Interviewer: What surface does the binder cover on this target, a DUF192 domain-containing protein from Actinomycetota?

Designer: A stretch of strand and neighboring loops, where hydrophobic side chains lie among lysines and arginines. The structures and binding outcomes here are all computer predictions, not measurements.

Interviewer: The target sequence is MPWLLLEEKVLSSIEIGSNKSFVGQSIHSEGESEETQLVMSTKLIHTFGKVESMDFVFLDESFKILEIKTLAPSRIRFSPLKTKSIVKTNEGNALRWGVQADDILEIRS

The starting binder, a 94-residue minibinder and our first template, is MREEVLREIEEEEEEVEEEFAEVGGGPIPREILRALYEVARQRERIDDVLDRIDRARAEDEEEPVEELEEELEELAEEMLEVLREALEIIRRQR

Folding the sequences together gives this model.
Amino acid sequence: MPWLLLEEKVLSSIEIGSNKSFVGQSIHSEGESEETQLVMSTKLIHTFGKVESMDFVFLDESFKILEIKTLAPSRIRFSPLKTKSIVKTNEGNALRWGVQADDILEIRS
Amino acid sequence: MREEVLREIEEEEEEVEEEFAEVGGGPIPREILRALYEVARQRERIDDVLDRIDRARAEDEEEPVEELEEELEELAEEMLEVLREALEIIRRQR
């Protein structure tokens, strides 16, 4: 089970997503395996099919945080330029983790 | 060096986001999906050029950077046109 870290601190378990659609990412619509997912290679995210807001952490190729956004249901958001991957998680988790722009995240197996 | 152009793109993207929020919670109309797809394709081109600029600067190769920055400006102008077209399409669906 992969883990998401900031420096030496474990923030969460994380599931590596396989959907690579560049318009609208898959909404987690089936039974949940993890609340936190890594989504790859998307220029646009959306929250269709969700009933609650979601936190999105946009990362560059070095896993540095470019932007953190909470998105209400039924919205779209363009990824910041140079985004290579996105951490999608439940509303409030980014704040609980204490992450902010320019922090560098890491994923370990 | 075109922070002003990139900021202009961000402003247009925000306007698209705001207008899209007014379309409602039903399925996304097919015409809007096509417009968003075109925006995403243009974003890939811009991101590729930005990556190449970063790599050229890391290798201290100033001449390719100048050519890439010209390409970036052209792509950014095209991006603004694609964003404005998407905005018109979204507004027609309201």

The first candidate is E44Q, in binder helix 2, where the glutamate rests against target K43. Is it predicted to weaken or strengthen the association?

Designer: Neither. Glutamine keeps the contact and adds a hydrogen bond to that lysine, perhaps offsetting the lost charge. The template stays.

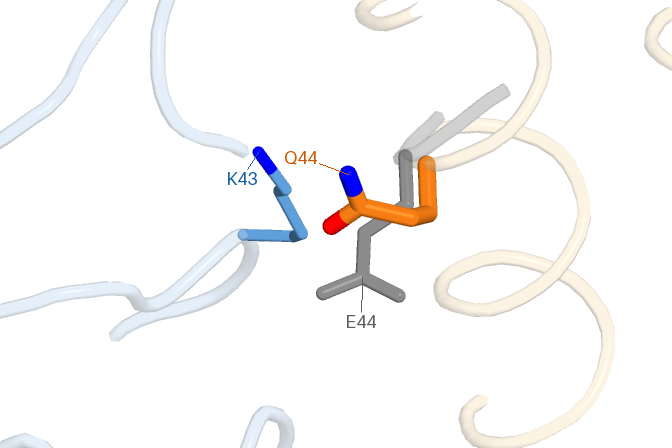
E44Q beside target K43, with the old side chain gray, the new one orange and target residues blue. Each close-up shows one of several predicted models, with close polar atoms joined by dashes; the text goes by what most predictions agree on, which may be fewer bonds.

Interviewer: Loop residue I28 touches target F48. Will I28V let the binder engage more strongly?

Designer: Yes, much more strongly in the prediction. Valine still meets F48, and binder D47 now packs against target K43. The shorter side chain may let the binder settle better, though the contacts hardly explain so large a gain. This becomes the template.

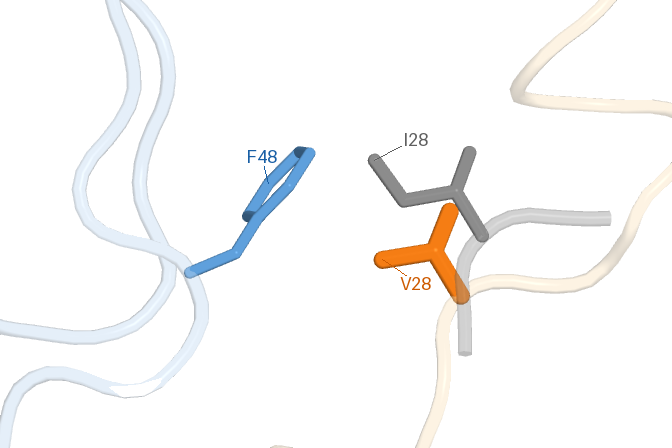
I28V with target F48.

Interviewer: In helix 2, V39 touches target F78, while R43 lies against target K43 and L81 and hydrogen-bonds to the backbone of S79 and P80. Binder V82, in helix 3, has no steady target contact. Assume V39A/R43L/V82I: is binding predicted to drop?

Designer: No, to rise. A39 keeps F78, and L43 gives up the hydrogen bonds but adds F78 to its contacts. Binder L83 also reaches F78, and D47 gains target L81 and a hydrogen bond to the K82 backbone, although L36 loses target L44. I82 stays off the target. Better hydrophobic packing around F78 is plausible, but no single replacement can take the credit. All three enter the template.

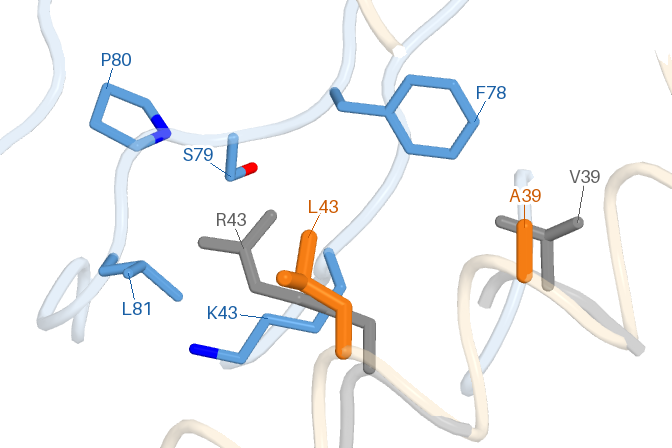
R43L and V39A with target K43, F78, S79, P80 and L81.

Interviewer: Binder E13, in helix 1, touches target F78, V28 touches F48, and Y37, in helix 2, touches V23. Good or bad for predicted binding: E13Y/V28I/Y37F?

Designer: Bad. Each keeps its partner, but binder L83 loses F78. Restoring isoleucine at 28 undoes an earlier gain, making it the likeliest cause.

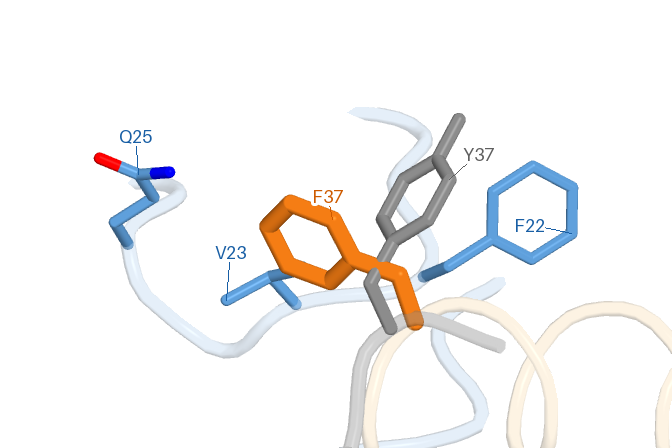
Y37F with target F22, V23 and Q25.

Interviewer: F20, in helix 1, spans target F48, R75 and I76. E13 touches F78, and L43 touches target K43, F78 and L81. How does E13H/F20M/L43A look?

Designer: Very poor; predicted binding deteriorates sharply. H13 keeps F78, but M20 loses R75 and A43 retains only the lysine. Thinner packing at two places probably contributes.

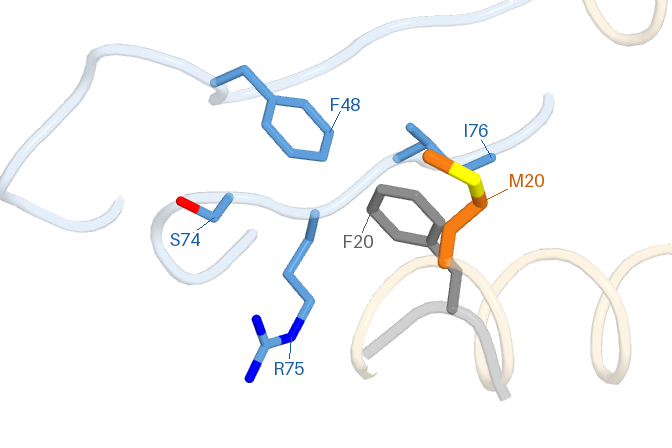
F20M with target F48, S74, R75 and I76.

Interviewer: L33, in helix 2, grazes target F48, Y37 touches V23, and L43 has those same three partners. Should L33V/Y37L/L43K weaken or strengthen the association?

Designer: Neither, in the model, so the template stands. V33 brushes target V23, and L37 shifts to F22. The new lysine misses F78 but touches target K43 and L81 and hydrogen-bonds to the S79 backbone. Its long carbon chain and polar tip may compensate for the leucine.

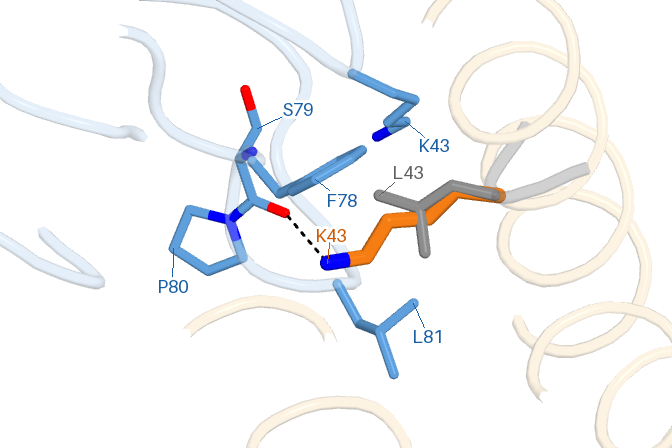
L43K with target K43, F78, S79, P80 and L81.

Interviewer: L36, in helix 2, touches target I76, E13 touches F78, and F20 covers F48, R75 and I76. Will E13D/F20L/L36A give stronger engagement?

Designer: No, far weaker by prediction. D13 keeps F78, L20 holds only I76, and A36 meets target L44 instead. Binder A40 gains target K43, but E17 loses I76, D47 its packing on K43, and L50 its contact with L81. Shrinking two hydrophobic side chains may shift how the binder sits.

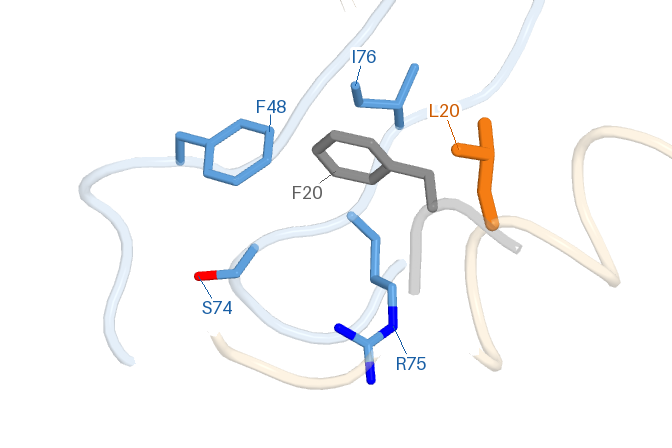
F20L with target F48, S74, R75 and I76.

Interviewer: Assume L36M alone, replacing that leucine against target I76. Is binding predicted to drop?

Designer: Yes, steeply. Methionine reaches target L44, I76 and F78, yet binder E17 loses I76. The site may need leucine's particular shape, so touching more residues need not mean fitting better.

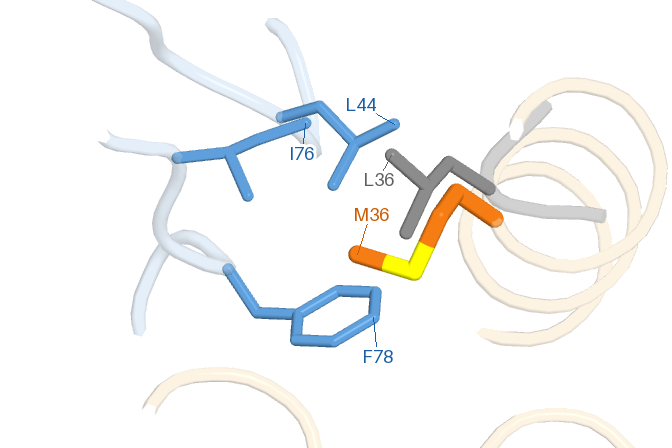
L36M with target L44, I76 and F78.

Interviewer: A21, in helix 1, touches target R75, L33 skims F48, and Y37 touches V23. Good or bad: A21E/L33Y/Y37I?

Designer: Bad for predicted binding. E21 forms a salt bridge with R75, but neither Y33 nor I37 holds a steady target contact. An exposed ion pair may not repay the lost packing.

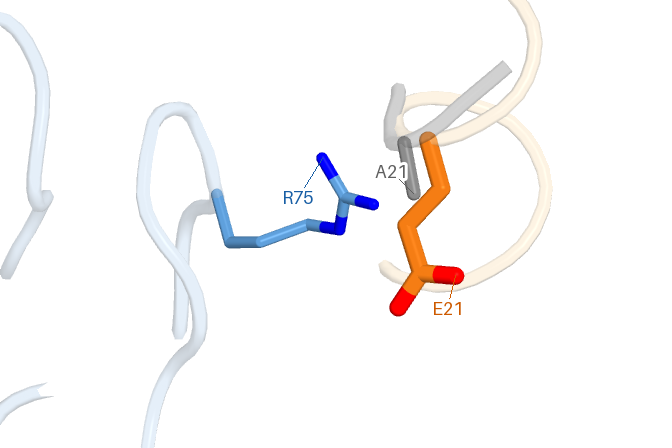
A21E with target R75.

Interviewer: How does F20N/L43Y/E44K look? F20 covers target F48, R75 and I76, L43 meets target K43, F78 and L81, and E44 rests on that lysine.

Designer: Poor, with a large predicted loss. Y43 keeps all three partners and hydrogen-bonds to the S79 backbone, but N20 retains only I76, and binder K44 scarcely reaches target K43. Losing the ring at 20 and bringing like charges together are both plausible causes.

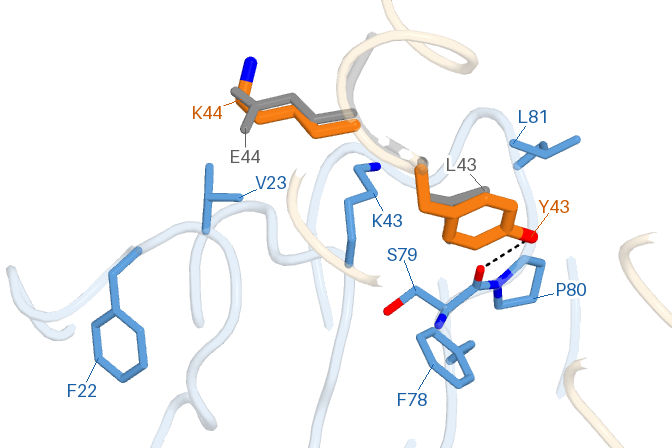
L43Y and E44K with target F22, V23, K43, F78, S79, P80 and L81.

Interviewer: In helix 2, A40 lightly contacts target K43, L44 and F78, R41 has no steady partner, and I46 grazes L81. Does A40Y/R41W/I46L weaken or strengthen the modelled association?

Designer: It weakens it. Y40 packs against target F22 and K43 and hydrogen-bonds to T42, L46 settles on L81, and W41 finds no partner. These added contacts don't explain the loss, though tyrosine might crowd a space suited to alanine.

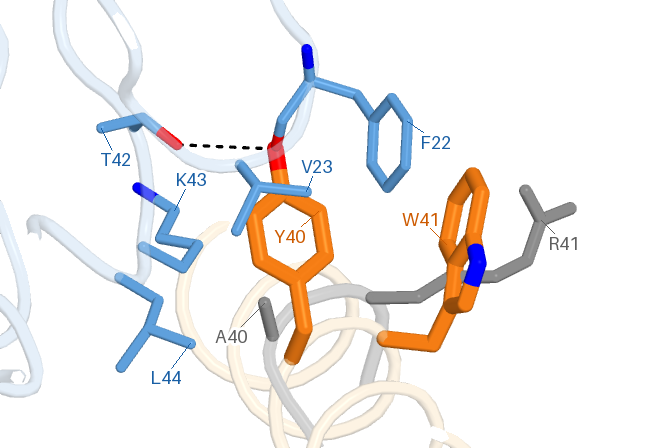
A40Y and R41W with target F22, V23, T42, K43 and L44.

Interviewer: E17, in helix 1, lies against target I76, R77 and F78, with a salt bridge to R77 and a hydrogen bond to the F78 backbone. L36 touches I76, and E44 touches target K43. Will E17R/L36I/E44D engage more strongly?

Designer: No, predicted binding is far weaker, and the binder can't be placed reliably enough to read contacts. Arginine facing R77 would turn attraction into repulsion, but position 36 has also been sensitive by itself.

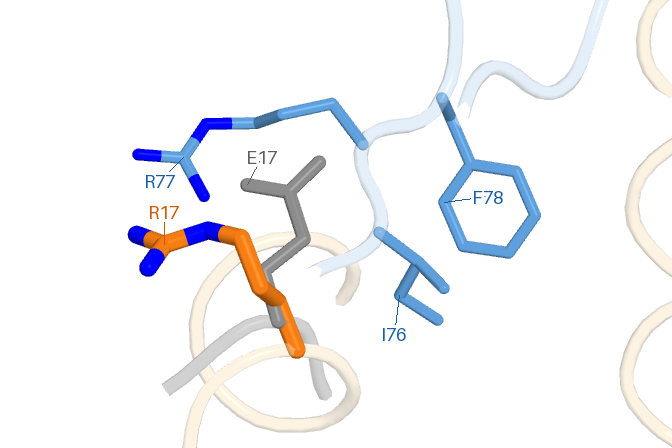
E17R with target I76, R77 and F78.

Interviewer: D54, in helix 2, forms a salt bridge with target K82. With D54E, is binding predicted to drop?

Designer: No, it stays level. Glutamate makes only glancing contact with K82, suggesting this peripheral bridge contributes little. The template is unchanged.

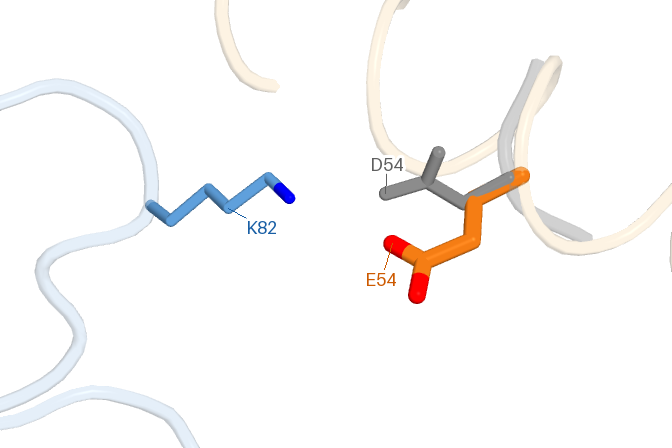
D54E with target K82.

Interviewer: E67, in helix 3, has no steady target contact. Good or bad for predicted binding: E67R?

Designer: Neither. Arginine also stays clear of the target, probably too distant for the charge reversal to matter.

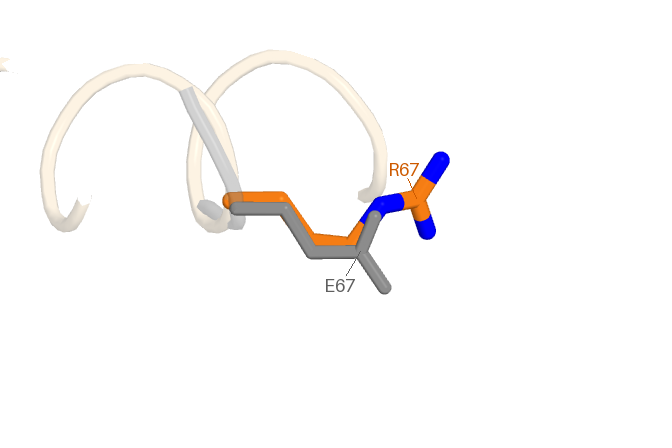
E67R, with no target residue close enough to draw.

Interviewer: E13 touches target F78, Y37 touches V23, and E44 touches K43. How does E13Y/Y37E/E44V look?

Designer: Poor; predicted binding falls a long way. Y13 and V44 keep their partners, but E37 loses V23, and binder L43 loses F78. A charge may suit that hydrophobic loop badly, though tyrosine at 13 has now appeared in two weaker candidates.

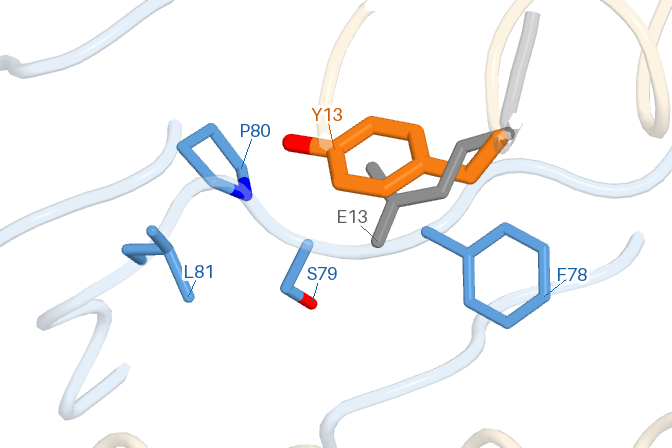
E13Y with target F78, S79, P80 and L81.

Interviewer: D47, in helix 2, packs against target K43 and L81, forms a salt bridge with K43 and hydrogen-bonds to the K82 backbone. Is D47A expected to weaken or strengthen the association?

Designer: Neither. Alanine only brushes K43 and L81, while binder L33 gains packing on F48. Those polar bonds may barely repay the cost of shedding water. The template stays.

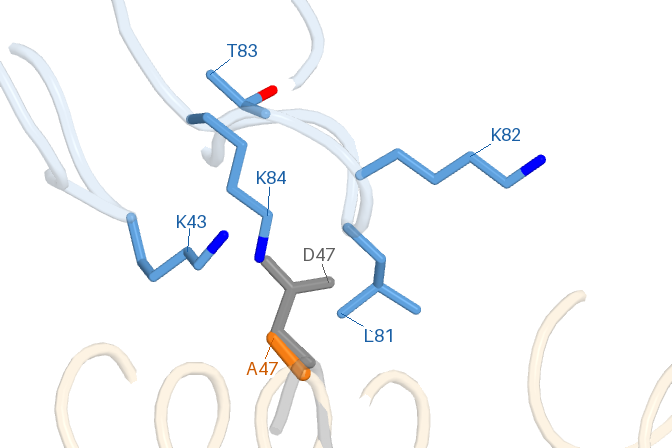
D47A with target K43, L81, K82, T83 and K84.

Interviewer: Which design comes out best overall?

Designer: The one carrying I28V/V39A/R43L/V82I, predicted to bind far better than the start, with a confidently modelled interface. Its sequence is MREEVLREIEEEEEEVEEEFAEVGGGPVPREILRALYEAARQLERIDDVLDRIDRARAEDEEEPVEELEEELEELAEEMLEILREALEIIRRQR

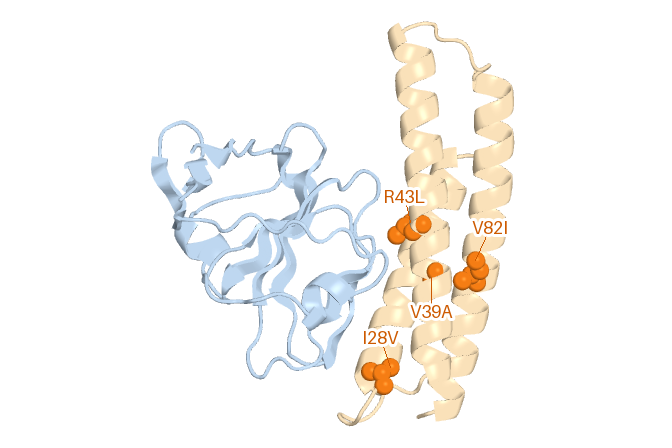
The final complex, with the target pale blue, the binder pale orange and side chains differing from the start as orange spheres.

Interviewer: What does this target want from a binder?

Designer: The predictions favor closely fitted hydrophobic cover over target F48, I76, F78 and L81. On the binder, the clearest preferences are valine over isoleucine at 28 and leucine over methionine at 36. Evidence from combined replacements also supports phenylalanine at 20, glutamate at 17 facing target R77, small residues at 39 and 40, leucine or lysine at 43, and tyrosine or leucine at 37 against the target's F22 and V23 loop.

Binder positions 47 and 54 tolerate losing their salt bridges, and 44 accepts glutamine. The predictions argue against thinning the packing at 20, adding bulk at 40 or placing positive charges opposite target R77 and K43, although none of those changes is tested alone. Extra contacts by themselves are no assurance of better predicted binding.